Client: The site on this Nudix hydrolase domain-containing protein from Mesotoga mixes acidic side chains with aromatic ones, across a helix and neighboring loops and strands. How does a nanobody cover the greasy parts without stranding the charges?

The target sequence is: MKVEFYERCQIEDKKLMYAVVVSNYRGSWLFVRHKARTTWEIPGGRREYDEPIIETAHRELFEETGALKYVLTEVCDYSVTGDSPDYGRVYFAEIAELGQLPSFEIAARTLSTNLPDQMTYPDIQSQIFEKVLAIRERGHLF

The starting nanobody is: EVQLVESGGGVVQPGGSLRLSCVASRISSIEWMSAWYRQTPGNQRDWLATIIGQDITLYADSVKGRFTVSRDNAKNTVYLQMNSLRPEDTALYYCRDRRNHYWGQGTLVTVSS

Here is the predicted structure of the unmutated complex.
Amino acid sequence: MKVEFYERCQIEDKKLMYAVVVSNYRGSWLFVRHKARTTWEIPGGRREYDEPIIETAHRELFEETGALKYVLTEVCDYSVTGDSPDYGRVYFAEIAELGQLPSFEIAARTLSTNLPDQMTYPDIQSQIFEKVLAIRERGHLF
Amino acid sequence: EVQLVESGGGVVQPGGSLRLSCVASRISSIEWMSAWYRQTPGNQRDWLATIIGQDITLYADSVKGRFTVSRDNAKNTVYLQMNSLRPEDTALYYCRDRRNHYWGQGTLVTVSS
Repeated sequence: MKVEFYERCQIEDKKLMYAVVVSNYRGSWLFVRHKARTTWEIPGGRREYDEPIIETAHRELFEETGALKYVLTEVCDYSVTGDSPDYGRVYFAEIAELGQLPSFEIAARTLSTNLPDQMTYPDIQSQIFEKVLAIRERGHLF
Repeated sequence: EVQLVESGGGVVQPGGSLRLSCVASRISSIEWMSAWYRQTPGNQRDWLATIIGQDITLYADSVKGRFTVSRDNAKNTVYLQMNSLRPEDTALYYCRDRRNHYWGQGTLVTVSS
């Protein structure tokens, strides 16, 4: 499956199906594990009808991590072309305050200095994570 | 399930102000995220503003700087303060909680001289 990246906000909001929120808390990266799985994921999820993608990003970040105070920055857009084209928006969250993990679909959250070994979508999410690191290191928007 | 009731609409002149209220029947329905939308006849609902957690607020460009969303968790109420109203703000206004999949009747705002 091939991941293609696009400039920040290049894809129209209505075409975006996913928000992915690469999240940092006190210098560590935040990953989550869904109740039905044994693997880790970058926080995020599917757009629900009638909401803009930015609302999806905020909603999923809260529901999956319990973040209460943070700055959310748009980083880039992506597509996955293995099936039909699915578009997503990548955000970076600089989290200042984490609250209690809400009682939704997430079983656990973890903080790591690197990408965890057991990722649910290891190929796709590793590319997204590395893209965010590369943009951040080059002194970009955040 | 949970019902959301919008109120505070009315007729106001251009440049005027209104404050809309959204009251939930149960506290869990607005606990973390609530949003305001509006709709004109024959069109889809447009997102306007969202409040998440303690004080995270988002606004559509069309209302940024004129509208302010806020909440009072003790009263189970979310507010939309609308200032500098324009004729194009005339619409039926709705609030929504993450867990509510059904729209209520809304509250009508008419901006005309």

Consultant: That depends on which side chain sits where. Every structure and effect here is a computed prediction, with no experiment to confirm it. Numbering runs sequentially along each chain, without an antibody scheme.

Client: In CDR3, binder R96 rests against target Y49. Would R96G be predicted to bind less well than the starting design?

Consultant: No, comparable binding is predicted. Glycine makes no lasting contact with the target, so the arginine's packing probably contributes little. The start remains the working design.

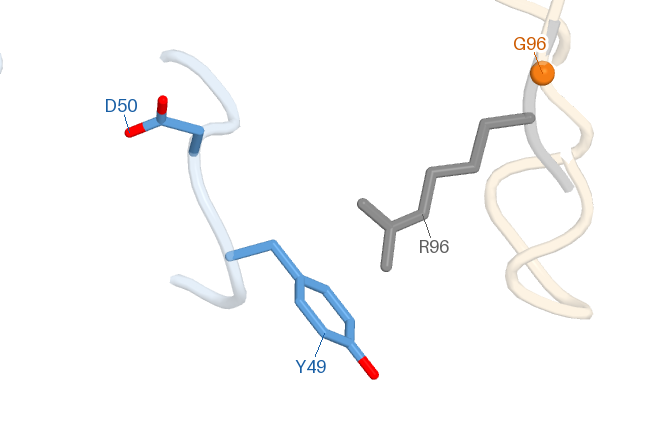
R96G near target Y49 and D50, with the old side chain in gray, the new in orange and target residues in blue. These views use one predicted model apiece and draw its polar contacts as dashes; only those that persist from model to model count as bonds in the text.

Client: Binder T50, in CDR2, lies against target E55. Is predicted binding impaired by T50I?

Consultant: Yes, it is predicted to be impaired, and the variant has no reliable placement. Isoleucine trades a hydroxyl for extra hydrocarbon, likely a poor neighbor for a carboxylate. T50 stays.

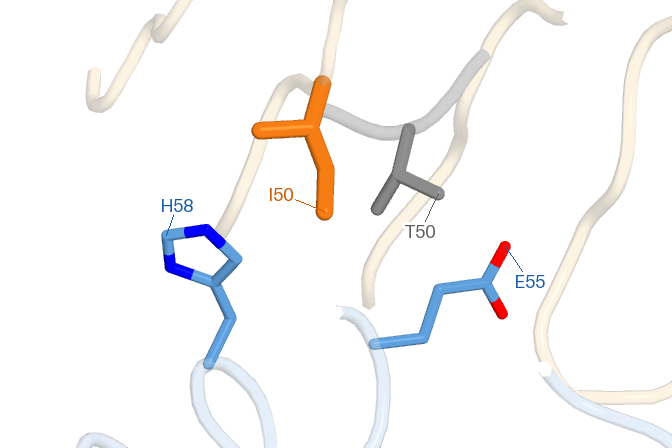
T50I beside target E55 and H58.

Client: Binder I52, also in CDR2, leans on target H58. Is the I52N variant expected to be a stronger binder?

Consultant: No, it is predicted to be weaker, and is set aside. Its pose is uncertain, but a short amide may give up the packing without reaching a polar partner.

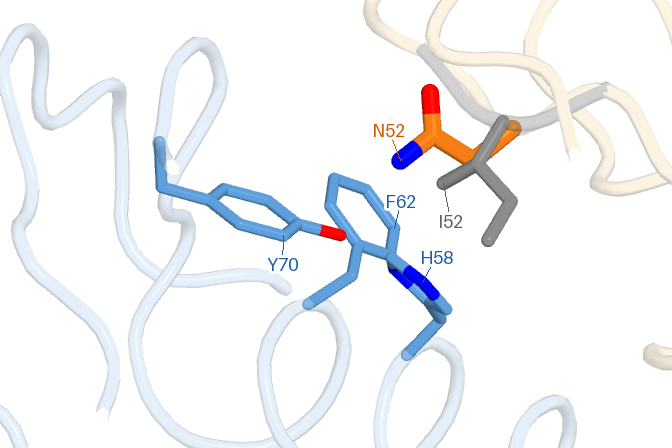
I52N, laid onto the earlier design's pose, near target H58, F62 and Y70.

Client: Take that same isoleucine on target H58. Estimate whether I52Q improves, impairs, or maintains predicted binding.

Consultant: It likely maintains it. Glutamine still packs against target H58 and hydrogen bonds to its backbone and to target Y70. Binder R98 and H101 also gain hydrogen bonds. Being one carbon longer than asparagine may let glutamine satisfy its amide, but with no clear gain, I52 stays.

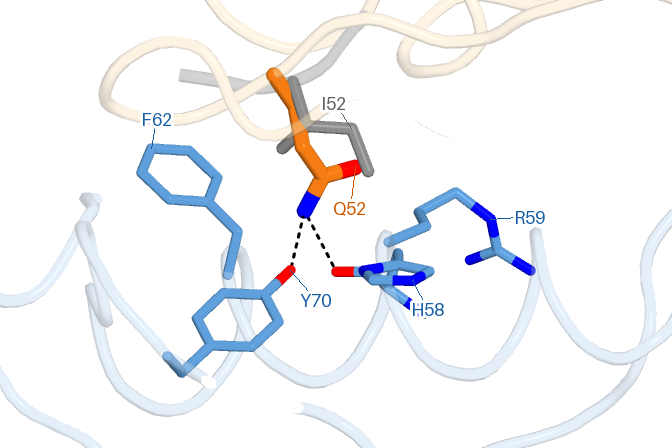
I52Q among target H58, R59, F62 and Y70.

Client: Binder I56 in CDR2 touches target H58 and Y70. Is the I56L variant modelled as worse at binding than the working design?

Consultant: Yes, it is predicted to be worse, with no trustworthy docking. Leucine is similarly greasy but branches farther from the backbone, so shape probably matters against these rings. I56 is retained.

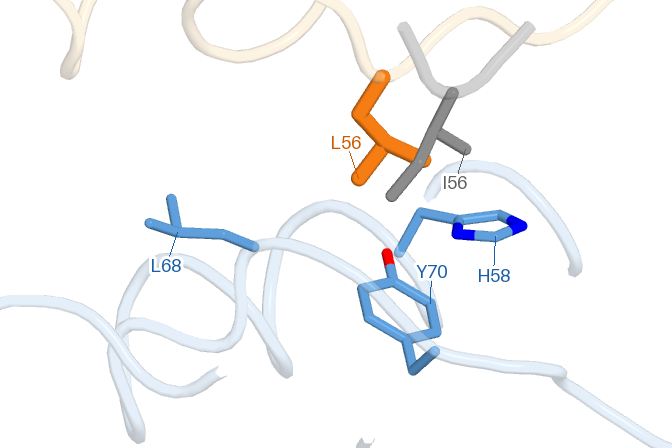
I56L near target H58, L68 and Y70.

Client: Back to binder T50, against target E55. Tell me if T50H is expected to compromise binding.

Consultant: Yes, predicted binding is compromised, and the complex is poorly defined. Histidine can donate a hydrogen bond, so polarity alone seems insufficient. Like isoleucine, it may be too large, and threonine stays.

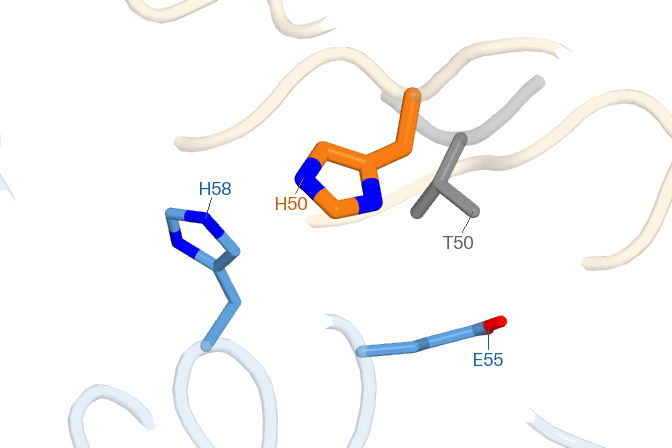
T50H beside target E55 and H58.

Client: Binder R99 in CDR3 lies on target F104. Would R99I be expected to bind less well than the working design?

Consultant: No, much better binding is predicted. Isoleucine packs on both target F62 and F104, and these rings probably prefer a compact hydrocarbon to a flexible, charged chain. Binder W32 now reaches target L68, M33 reaches target H58, and H101 hydrogen bonds to target E48, though binder L58 leaves target H58. R99I joins the working design.

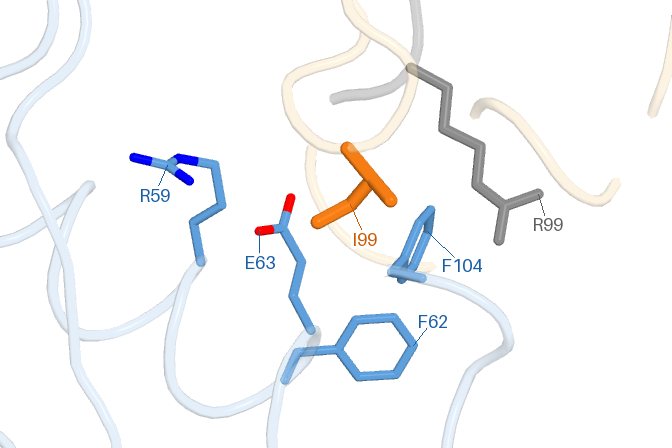
R99I, with the old binder laid onto the new pose, near target R59, F62, E63 and F104.

Client: Binder G53 in CDR2 has no stable contact with the target. Is computed binding impaired by G53P?

Consultant: Yes, in the prediction. Proline makes no stable contact either. Binder Q54 meets target K69, but binder W47 loses a hydrogen bond to target E55, and I56 slips off target H58. Proline's rigid backbone may reshape the loop, so glycine stays.

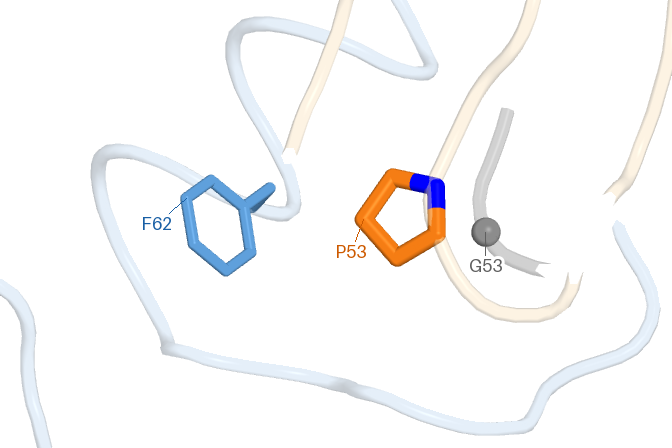
G53P near target F62.

Client: Binder H101 in CDR3 hydrogen bonds to target E48. Is the H101K variant modelled as a stronger binder?

Consultant: Yes, it is predicted to be stronger. Lysine forms salt bridges with target E48 and E63. Its full positive charge and longer reach apparently outweigh repulsion from nearby target R59. The working design becomes R99I+H101K.

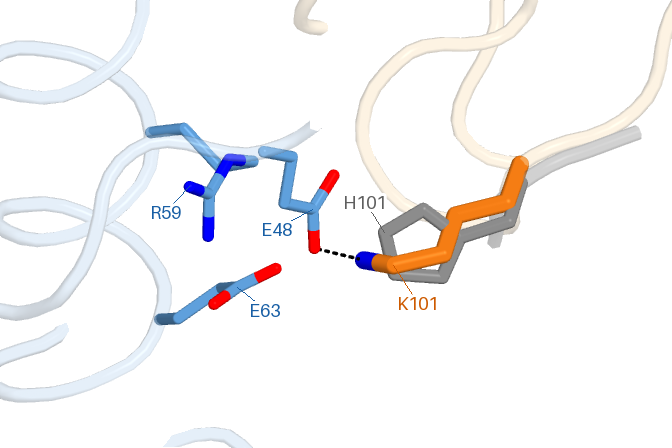
H101K among target E48, R59 and E63.

Client: Binder M33 in CDR1 spans target E55, H58 and R59. Estimate whether M33L improves, impairs, or maintains predicted binding.

Consultant: It likely impairs it. Leucine touches the same residues, but binder W47 loses its hydrogen bond to target E55, I56 leaves target Y70, and R98 shifts its packing from target R59 to E55. A branched chain may disturb neighbors that slender methionine accommodates. M33 stays.

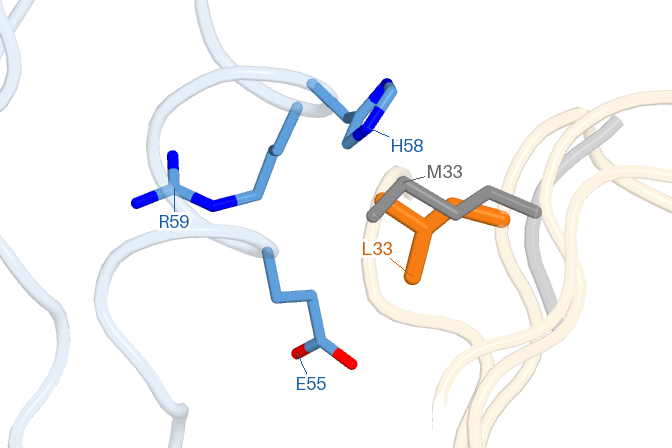
M33L against target E55, H58 and R59.

Client: With K101 now present, consider binder G53 again, which has no lasting target contact. Is G53P expected to be worse at binding than this working design?

Consultant: Yes, much worse by prediction, so it is dropped. Proline again finds no partner, while binder I56 loses target H58 and Y70, and Y37 loses its hydrogen bond to the target D50 backbone. Both proline variants displace I56, suggesting that glycine's freedom helps position it.

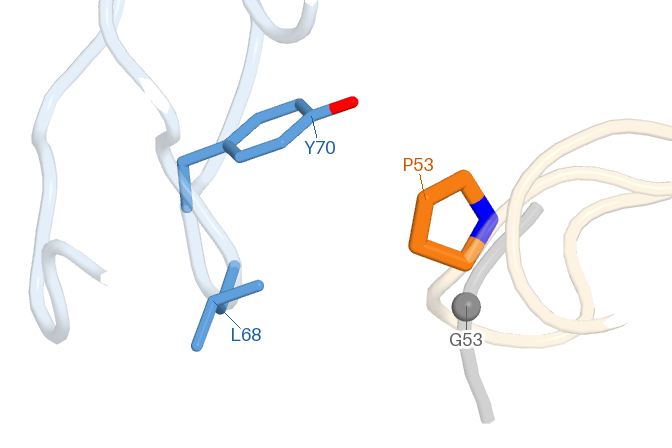
G53P near target L68 and Y70.

Client: Binder L58 in CDR2 sits against target I54. Tell me if L58T compromises modelled binding.

Consultant: Yes, predicted binding is badly compromised. Threonine keeps no target contact, and binder framework residues Y37 and W47 lose their hydrogen bonds to target D50 and E55. Leucine's longer hydrophobic chain probably steadies this side of the interface, and it stays.

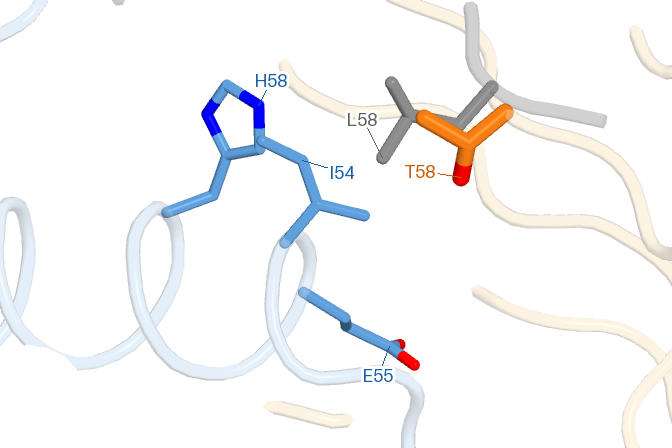
Binder L58T near target I54, E55 and H58.

Client: In the working design, binder T50 both packs against and hydrogen bonds to target E55. Would T50Y be predicted to bind less well?

Consultant: Yes, far weaker binding is predicted, with no dependable pose. Tyrosine has a hydroxyl, but at the end of a large ring. Together with isoleucine and histidine, this suggests a tight space suited to threonine, which remains.

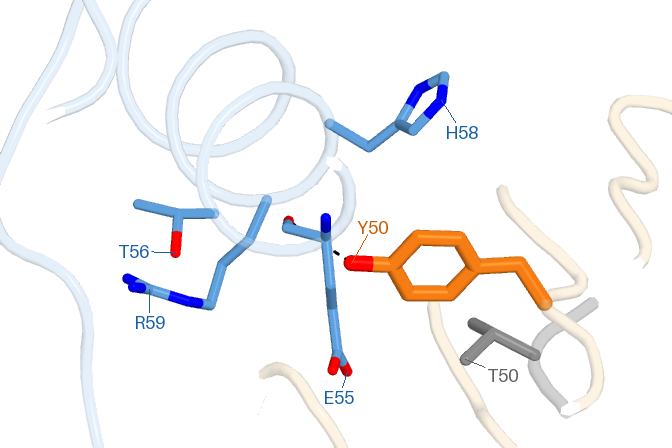
T50Y near target E55, T56, H58 and R59.

Client: Binder R98 in CDR3 now makes salt bridges with target E48, E51 and E55, and packs on E51 and R59. Is predicted binding impaired by R98Q?

Consultant: Yes, it is modelled as impaired. Glutamine only packs against and hydrogen bonds to target E55. Binder W47 gains a backbone hydrogen bond to target D50, but Y37 loses that residue and binder D46 comes unfavorably close to it. A neutral amide probably cannot replace a positive charge in this acidic cluster, so R98 stays.

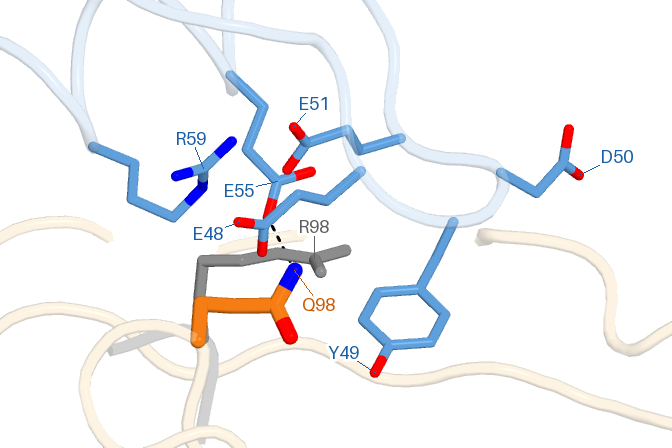
R98Q near target E48, Y49, D50, E51, E55 and R59.

Client: Return to binder M33, across target E55, H58 and R59. Is the M33Q variant expected to be a stronger binder?

Consultant: No, it is predicted to be far weaker, and its placement is unresolved. Glutamine is roughly methionine's size but polar. With the leucine result, this suggests a need for both hydrophobicity and an unbranched shape. Methionine is kept.

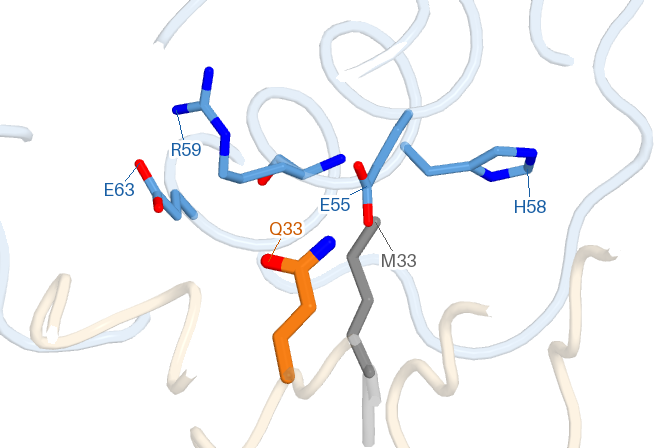
M33Q near target E55, H58, R59 and E63.

Client: Binder E31 in CDR1 makes no persistent target contact. Estimate whether E31N improves, impairs, or maintains predicted binding.

Consultant: It likely improves it. Asparagine makes no such contact either, so contacts do not explain the gain. Removing a negative charge may help near an acidic site, but that is conjecture. E31N enters the working design.

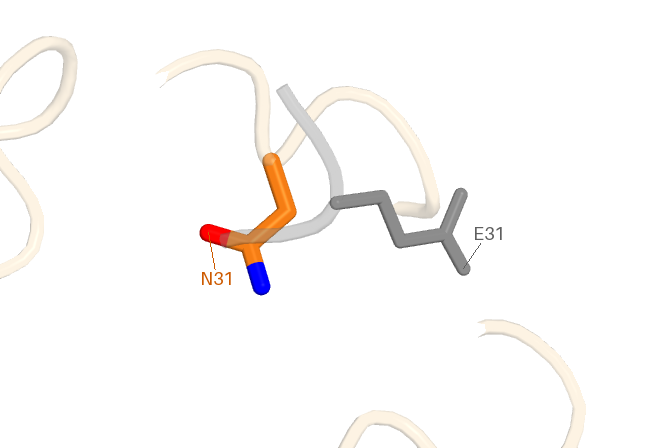
E31N, with no target residue close enough to be drawn.

Client: With N31 in place, binder M33 still covers target E55, H58 and R59. Is M33L modelled as worse at binding than this working design?

Consultant: Yes, it is predicted to be much worse. Leucine keeps target E55 and R59 but misses H58. Once again binder W47 loses its hydrogen bond to target E55, and R98 moves off target R59, supporting the idea that branching unsettles the neighbors. M33 stays.

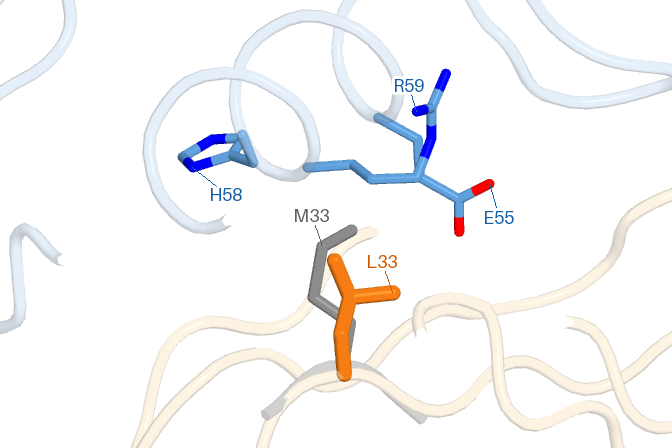
M33L beside target E55, H58 and R59.

Client: Which design comes out best overall?

Consultant: E31N+R99I+H101K, which has a confidently modelled interface and is predicted to bind far better than the start.

Its sequence is: EVQLVESGGGVVQPGGSLRLSCVASRISSINWMSAWYRQTPGNQRDWLATIIGQDITLYADSVKGRFTVSRDNAKNTVYLQMNSLRPEDTALYYCRDRINKYWGQGTLVTVSS

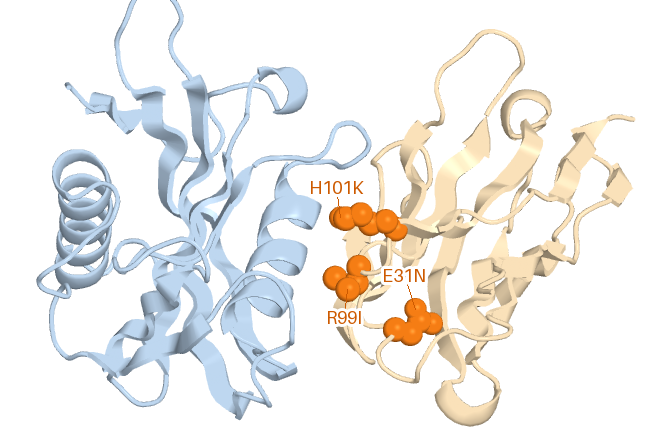
The whole final complex, with the target pale blue, the binder pale orange and side chains that differ from the start as orange spheres.

Client: So what does this target want from a binder?

Consultant: The predictions favor hydrophobic cover for its rings and positive charge for its acidic loop. Binder I99 covers target F62 and F104, with I30 and W32 also on F62. Slender M33 lies across the target helix, I56 fits target H58 and Y70, and binder L58 meets target I54. Binder position 52 accepts isoleucine or glutamine against target H58.

On the polar side, they favor small T50 hydrogen bonding to target E55, supported by framework Y37 and W47. In the final model, binder R98 pairs with target D50, E51 and E55, and K101 with target E48. Asparagine is preferred to glutamate at binder position 31, while the arginine at 96 appears dispensable in the starting design.

They argue against bulk at binder position 50, branching or an amide at 33, asparagine at 52, proline at 53, leucine at 56, a short polar chain at 58, and losing the charge at 98.